The target was a bacterial polymer-forming cytoskeletal protein, or possibly one domain of it. Its site was made mostly of loops, with exposed aromatic and aliphatic side chains alongside a few polar ones.

Target sequence: MPKKTVVGEFEGNKFVLENTWLSGAKLFHGGELVASNSEQFALDKNKAIMSAKVMIGEVERLVEVFAYAIFTVKLQIRIDGKKIAGDKL

The binder was a nanobody, numbered here sequentially along its chain, and it started as: QVQLVESGGGLVQAGGSLRLSCAASGSISIIIFQGWYRQAPGKQRELVATINYKGETEYADSVKGRFTISRDNAKNTVYLQMNSLKPEDTAVYYCRHLILVGSKPDVYWGQGTQVTVSS

Here is the predicted structure of the unmutated complex.
């Protein structure tokens, strides 16, 4: 499986989510790795596979990644519970 | 119920070869993903080689060119051919598959087989 990338922005802050078979999923905020998950599968689309608290401006926000990865890899980034980028799961 | 049974592990000298097998049995509709993982003492388990339902393969950098994953769909068996073995390949090797039983996907594990490579 090739590398899959999801790019999102929220209030001027850039998020990059990368997924590969071998390394799993990695979430970057402003180029810095803030969360990762090495699992190859995601069977529960309602459960975050990783999360991080990050400062956006002067506000701490919860960034979560959701996935549904069985035949193909579907990935979604949410901030404070709202989708900002990625697939419909 | 699906069961994965591994075989082929053992003790081998550096430079030698081993072939691991992982046979799946039970009520299987589709084998979506077949993978070999290994865990050395004191280390985290790592993915070594995979083959998906389309036959596409991936390998960890540490084993590329030395290990080959293959399968026999008639026997529901996946193999790992390990050539040019090194002491750092010493680990317990596990097969781990994502399998569809009817319409329900789930993850299945083998019990593991020890591979020991002596210098």
């Amino acid at each position: 499986m090739p590398k899959k990338t999801v790019v999102g922005e929220f209030e001027g802050n850039k998020f990059v989510l990368e997924n590969t078979w071998l390394s799993g999923a990695k979430l970057f905020h402003g180029g810095e790795l803030v969360a990762s998950n090495s699992e190859q599968f995601a069977l529960d689309k309602n459960k975050a596979i990783m999360s991080a608290k990050v400062m956006i401006g002067e506000v701490e926000r919860l960034v979560e990644v959701f996935a549904y990865a069985i035949f193909t890899v579907k990935l979604q980034i949410r901030i404070d519970g709202k989708k900002i980028a990625g697939d419909k799961l | 119920q699906v069961q994965l049974v591994e075989s082929g592990g053992g003790l081998v000298q550096a430079g030698g070869s081993l072939r691991l097998s992982c046979a799946a049995s039970g009520s299987i509709s589709i084998i979506i993903f077949q993978g070999w993982y290994r865990q050395a003492p004191g280390k985290q388990r790592e993915l070594v080689a995979t083959i998906n339902y389309k036959g596409e393969t991936e390998y960890a950098d540490s084993v590329k060119g030395r290990f080959t994953i293959s399968r026999d769909n008639a026997k529901n068996t996946v193999y790992l051919q390990m050539n040019s073995l090194k002491p750092e390949d010493t680990a317990v090797y596990y097969c781990r598959h994502l399998i569809l039983v009817g319409s329900k996907p789930d993850v299945y594990w083998g019990q593991g087989t020890q591979v020991t490579v002596s210098s």

All structures and binding effects below were inferred by computation, and none was observed in an experiment. Each step was built on, and compared with, the best design so far, which I call the parent.

The first step combined E58V and R96H, and as far as predicted binding went, the pair was highly detrimental. In the parent, Glu58 in CDR2 hydrogen-bonded to the backbone of target Met1, while Arg96 in CDR3 formed a salt bridge with target Glu39 and lay against Phe41. The variant could not be placed reliably on the target. Histidine is shorter than arginine and mostly uncharged, so losing the salt bridge was a plausible cause, though this step could not separate the substitutions.

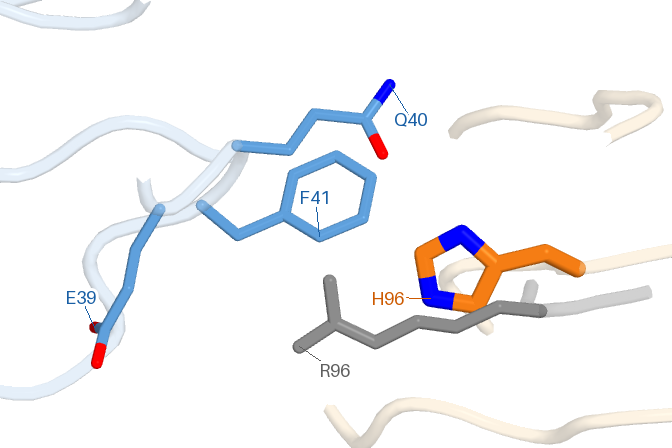
R96H near target Glu39, Gln40 and Phe41, with the old side chain gray, the new one orange and target residues blue. Only one of the repeated predictions is pictured each time, with dashes for its possible hydrogen bonds; a bond that most other predictions lack is treated as absent in the text.

Next to the parent, the F33D and R96P variant was predicted to bind far worse, and it had no dependable bound structure. Phe33 in CDR1 had rested against target Trp21 and Phe41. Aspartate would put a negative charge beside those rings, while proline would remove the salt bridge at 96 and constrain the backbone. Either could have been responsible.

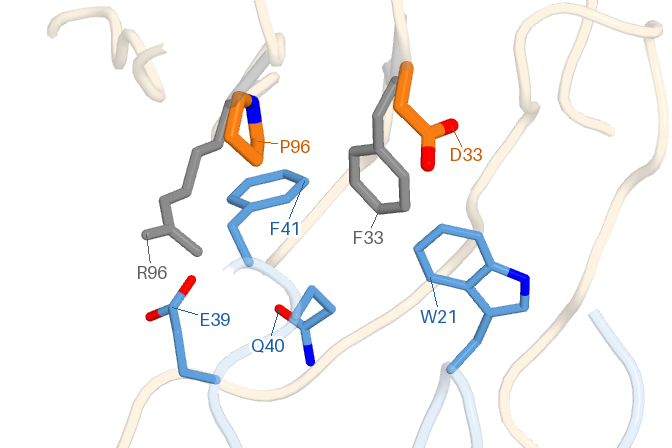
F33D and R96P, laid onto the parent's pose, with target Trp21, Glu39, Gln40 and Phe41.

Modelling F33R with H97S suggested better binding. Arg33 kept phenylalanine's contacts with target Trp21 and Phe41, and position 97 in CDR3 made no lasting contact as either histidine or serine. Arginine can suit an aromatic surface because its long stem and flat, charged tip both lie well against rings. The contacts alone did not explain the gain or say which substitution supplied it. Both were carried forward.

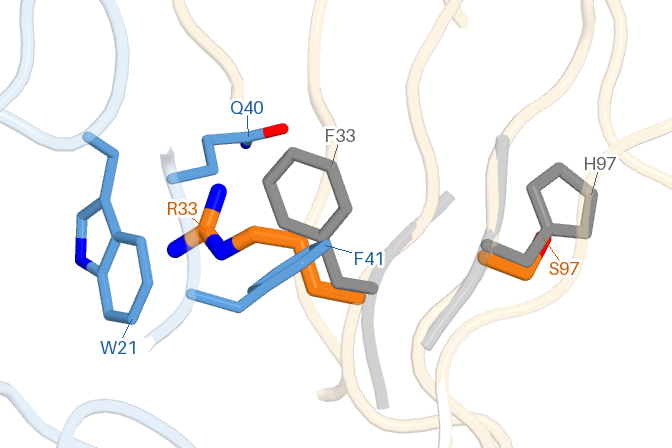
F33R and H97S with target Trp21, Gln40 and Phe41.

Versus that new parent, the E56I and E58V variant was predicted to be the stronger binder. Of these CDR2 glutamates, Glu56 had made no consistent contact, and Glu58 by now only grazed target Met1, Pro2, Trp21 and Leu22. Ile56 settled against Trp21, and Val58 against Pro2, Trp21 and Leu22. The binder's Thr50 and Asn52 also came into contact with Trp21. Nonpolar side chains probably fitted this greasy patch better than carboxylates, which are costly to pull out of water. The pair was kept, and its showing made Arg96 the likelier source of trouble in the first step.

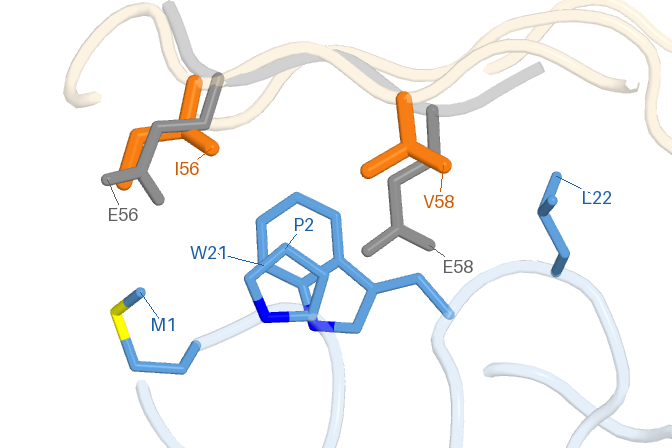
E56I and E58V with target Met1, Pro2, Trp21 and Leu22.

For computed binding, P105I was severely detrimental. Pro105 in CDR3 had sat against target Ile70, and with isoleucine there was no trustworthy placement of the binder. Both residues are nonpolar, so I would infer that proline's compact shape, or its hold on the loop backbone, was what mattered.

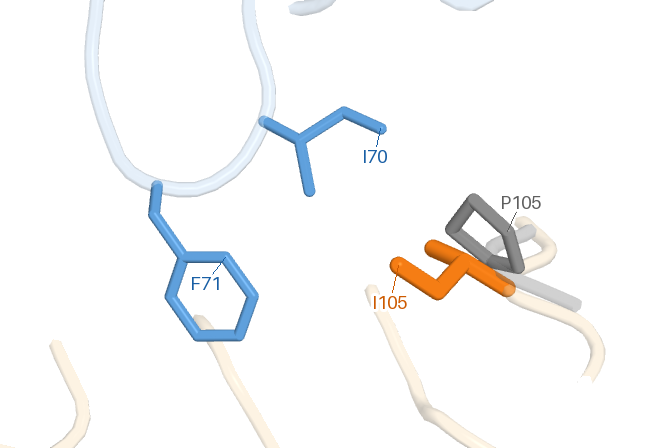
P105I with target Ile70 and Phe71.

The Y53W variant was predicted to bind much worse than the parent. Trp53 in CDR2 still met target Phe71, as tyrosine had, and Val58 picked up target Met1. However, the binder's Thr50, Asn52 and Ile56 all came away from Trp21. The larger ring may have shifted CDR2, preserving its own contact at its neighbors' expense.

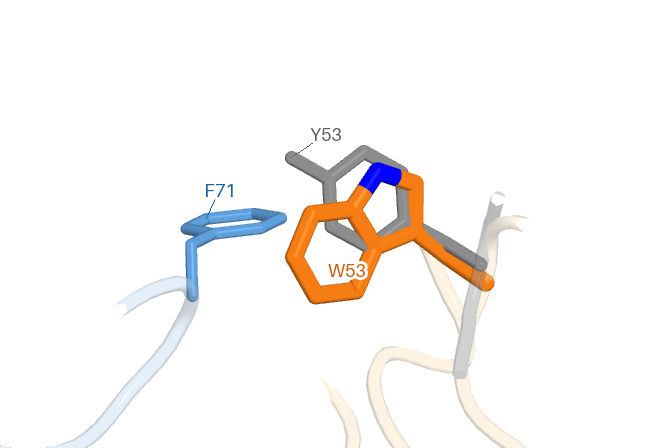
Y53W with target Phe71.

Modelling the reversion R33F suggested far poorer binding. In this parent, Arg33 both lay against target Trp21 and Phe41 and hydrogen-bonded to the backbone of Gln40. Phenylalanine kept the ring contacts but could not make that bond. The binder's Arg96 gained a hydrogen bond to Gln40, but Thr50, Asn52 and Ile56 lost Trp21. With nothing else changed, this pointed to Arg33 itself as valuable, perhaps because its backbone bond helped seat the binder.

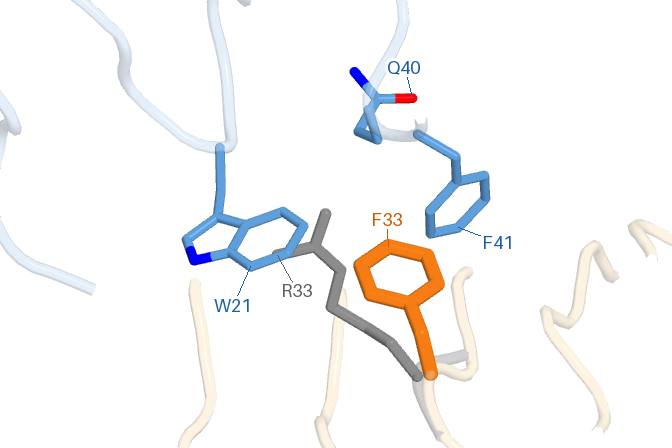
R33F with target Trp21, Gln40 and Phe41.

With T50S and V58R, the variant was expected to be by far the weaker binder, and its position on the target was uncertain. Thr50 had touched target Trp21, and Val58 had covered Pro2, Trp21 and Leu22. Serine lacks threonine's methyl group, and arginine brings length and charge to a spot that had suited a small hydrophobe. Either could have disrupted the patch.

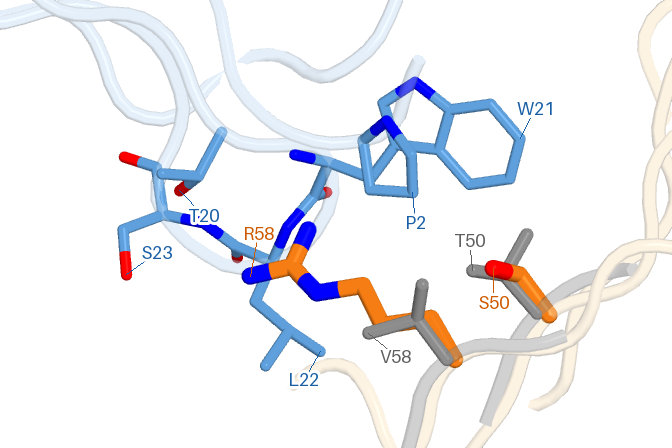
T50S and V58R, laid onto the parent's pose, with target Pro2, Thr20, Trp21, Leu22 and Ser23.

R33N with Y59S was detrimental to predicted binding. Asn33 held on to target Phe41 but lost Trp21 and the bond to the Gln40 backbone, presumably for lack of reach. Position 59 in CDR2 only brushed target Leu22 before and after. Elsewhere, the binder's Tyr37 stopped packing against Gln40, and Val58 left Pro2. The contacts implicated position 33, although it was not changed alone.

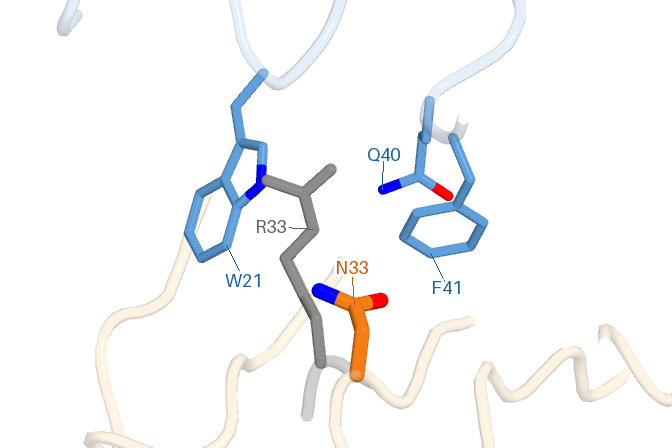
R33N with target Trp21, Gln40 and Phe41.

Compared with the parent, the R33I and Y59H variant bound far worse in the prediction. Ile33 touched both target Trp21 and Phe41, but its side chain had no donor for the Gln40 backbone. His59 stayed at the fringe of Leu22. The binder's Asn52 and Ile56 lost Trp21, and Val58 lost Pro2. As with phenylalanine, nonpolar contact at 33 seemed insufficient to keep CDR2 seated, though His59 may have contributed.

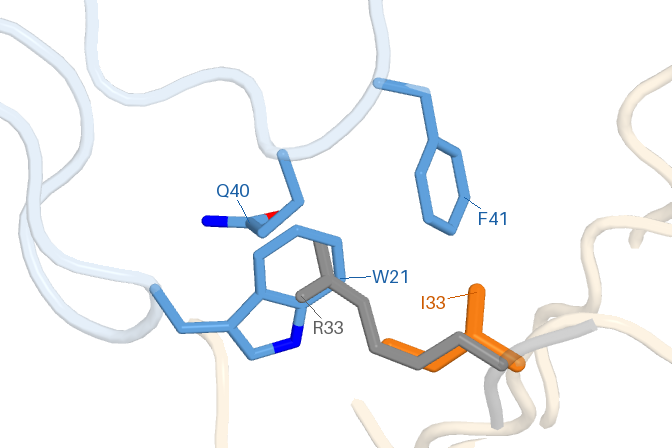
R33I with target Trp21, Gln40 and Phe41.

Calculations on R33F with Y53I suggested much poorer binding. Phe33 again kept the aromatic contacts without the backbone bond, and Ile53 hardly reached target Phe71, which tyrosine had packed against. The binder's Arg96 gained a hydrogen bond to Gln40, while Leu47 lost Gln40 and Asn52 and Ile56 lost Trp21. Since R33F was already very costly alone, this said little about Ile53.

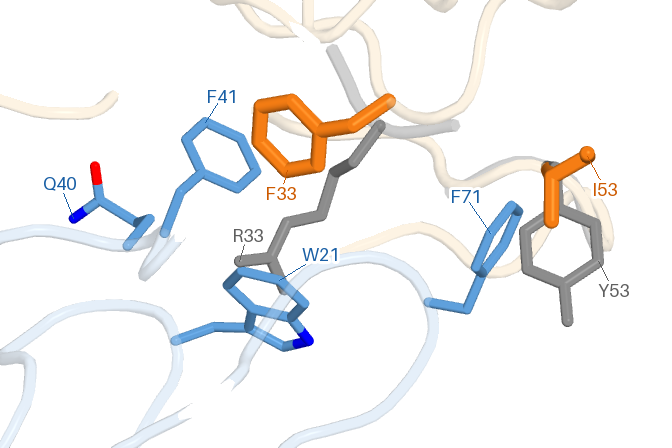
R33F and Y53I with target Trp21, Gln40, Phe41 and Phe71.

Versus the parent, the Y59P variant was predicted to be about an equally good binder. Proline, like tyrosine, only skimmed target Leu22. Tolerance of so drastic a swap suggested that position 59 contributed little, which made position 33 the likelier culprit in the pairs with Y59S and Y59H. The parent kept Tyr59.

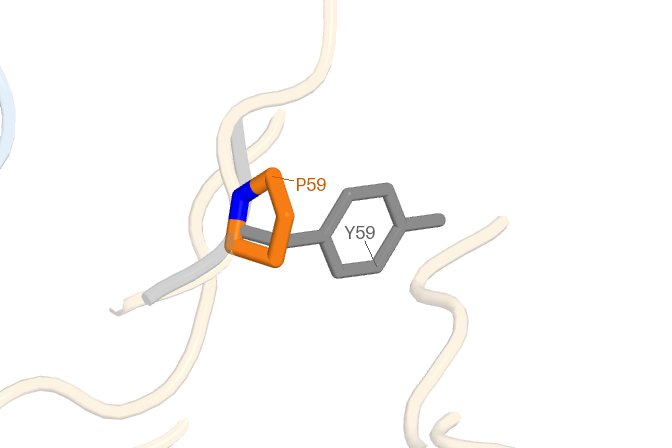
Y59P, with no target residue close enough to be drawn.

As far as modelled binding went, I32T was beneficial. Ile32 in CDR1 had rested against target Ile70 and Phe71. Threonine kept both contacts and added a hydrogen bond to the Ile70 backbone, and the binder's Leu100 now reached Phe71. Threonine is branched like isoleucine but carries a hydroxyl, so it could plausibly fill much of the same space while satisfying a backbone group. This variant became the parent.

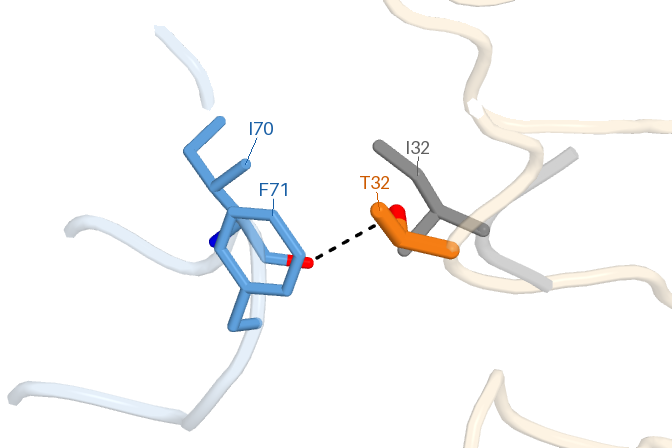
I32T with target Ile70 and Phe71.

Next to it, the T32N and Y59W variant was predicted to bind far worse, with no credible bound arrangement. Thr32 had combined packing against target Ile70 and Phe71 with its backbone bond, whereas Tyr59 had been marginal at Leu22. Asparagine can hydrogen-bond but lacks threonine's methyl and shape, which may explain the loss. A clash from the bulky Trp59 could not be excluded.

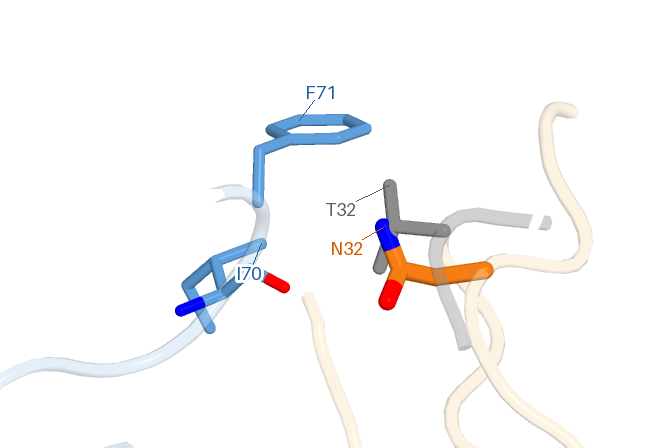
T32N with target Ile70 and Phe71.

Modelling R33F again, now alongside Thr32, suggested far poorer binding. Phe33 kept only target Phe41, giving up Trp21 and the Gln40 backbone bond, and the binder's Val107 lost target Leu43. The added bond at 32 apparently could not stand in for what arginine provided.

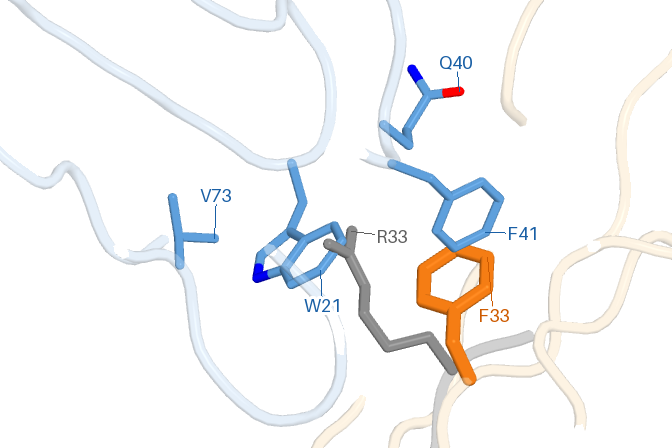
R33F with target Trp21, Gln40, Phe41 and Val73.

Against the parent, the Y53L and I56R variant was computed to be much the weaker binder. Leu53 still contacted target Phe71, while Arg56 kept Trp21 but lost the Pro2 contact that isoleucine made in this parent. The binder's Arg33 also left Trp21, and Leu100 left Phe71. Both aromatic patches were thus less well covered, and the blame could not be divided.

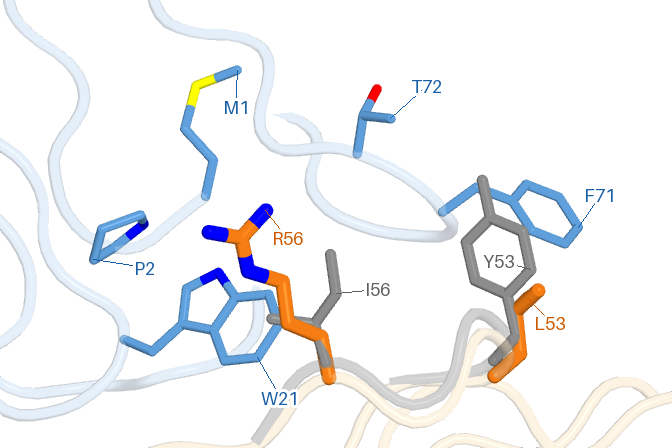
Y53L and I56R with target Met1, Pro2, Trp21, Phe71 and Thr72.

For predicted binding, R96A was highly detrimental, leaving no reliable model of the complex. Alanine could neither pair with target Glu39 nor extend across Phe41 as arginine had. This substitution isolated position 96 and agreed with the histidine and proline variants, although it did not distinguish the value of charge from that of packing.

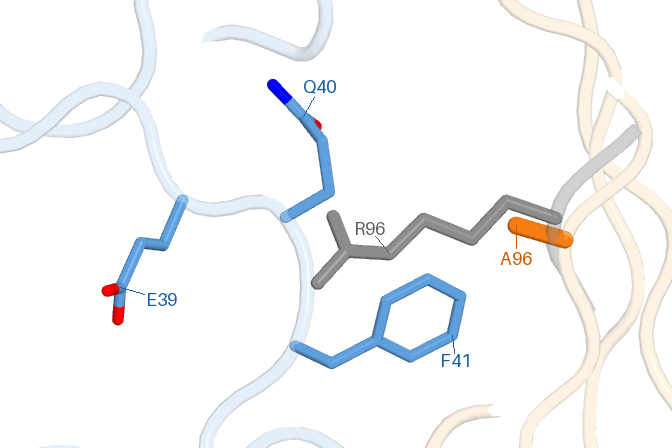
R96A with target Glu39, Gln40 and Phe41.

The best design overall carried I32T, F33R, E56I, E58V and H97S. It was predicted to bind far better than the start, with a confidently modelled interface.

Final sequence: QVQLVESGGGLVQAGGSLRLSCAASGSISIITRQGWYRQAPGKQRELVATINYKGITVYADSVKGRFTISRDNAKNTVYLQMNSLKPEDTAVYYCRSLILVGSKPDVYWGQGTQVTVSS

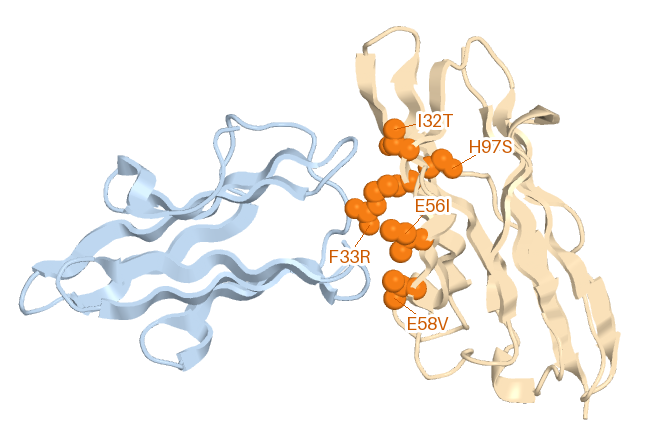
The whole final complex, with the target pale blue, the binder pale orange and side chains that differ from the start as orange spheres.

Taken together, the predictions favored a binder that covered the target's exposed Trp21, Phe41 and Phe71 while satisfying nearby polar groups. Around Phe41, they favored arginine at binder position 96, paired with Glu39, and at 33, bridging to Trp21 and bonding to the Gln40 backbone. Leu98 and Val107 added nonpolar cover, and framework Tyr37 and Leu47 met Gln40. At target Pro2 and Trp21, they favored branched hydrophobes at 56 and 58, supported by Thr50 and Asn52. At target Ile70 and Phe71, they favored threonine at 32 for packing plus a backbone bond, with Tyr53 and Pro105 retained and Ile30 and Leu100 alongside. Position 59 appeared to matter little.

The predictions argued against replacing either arginine, enlarging Tyr53 to tryptophan or exchanging Pro105 for isoleucine. They also disfavored charged side chains at 56 and 58, though that evidence came only from paired substitutions.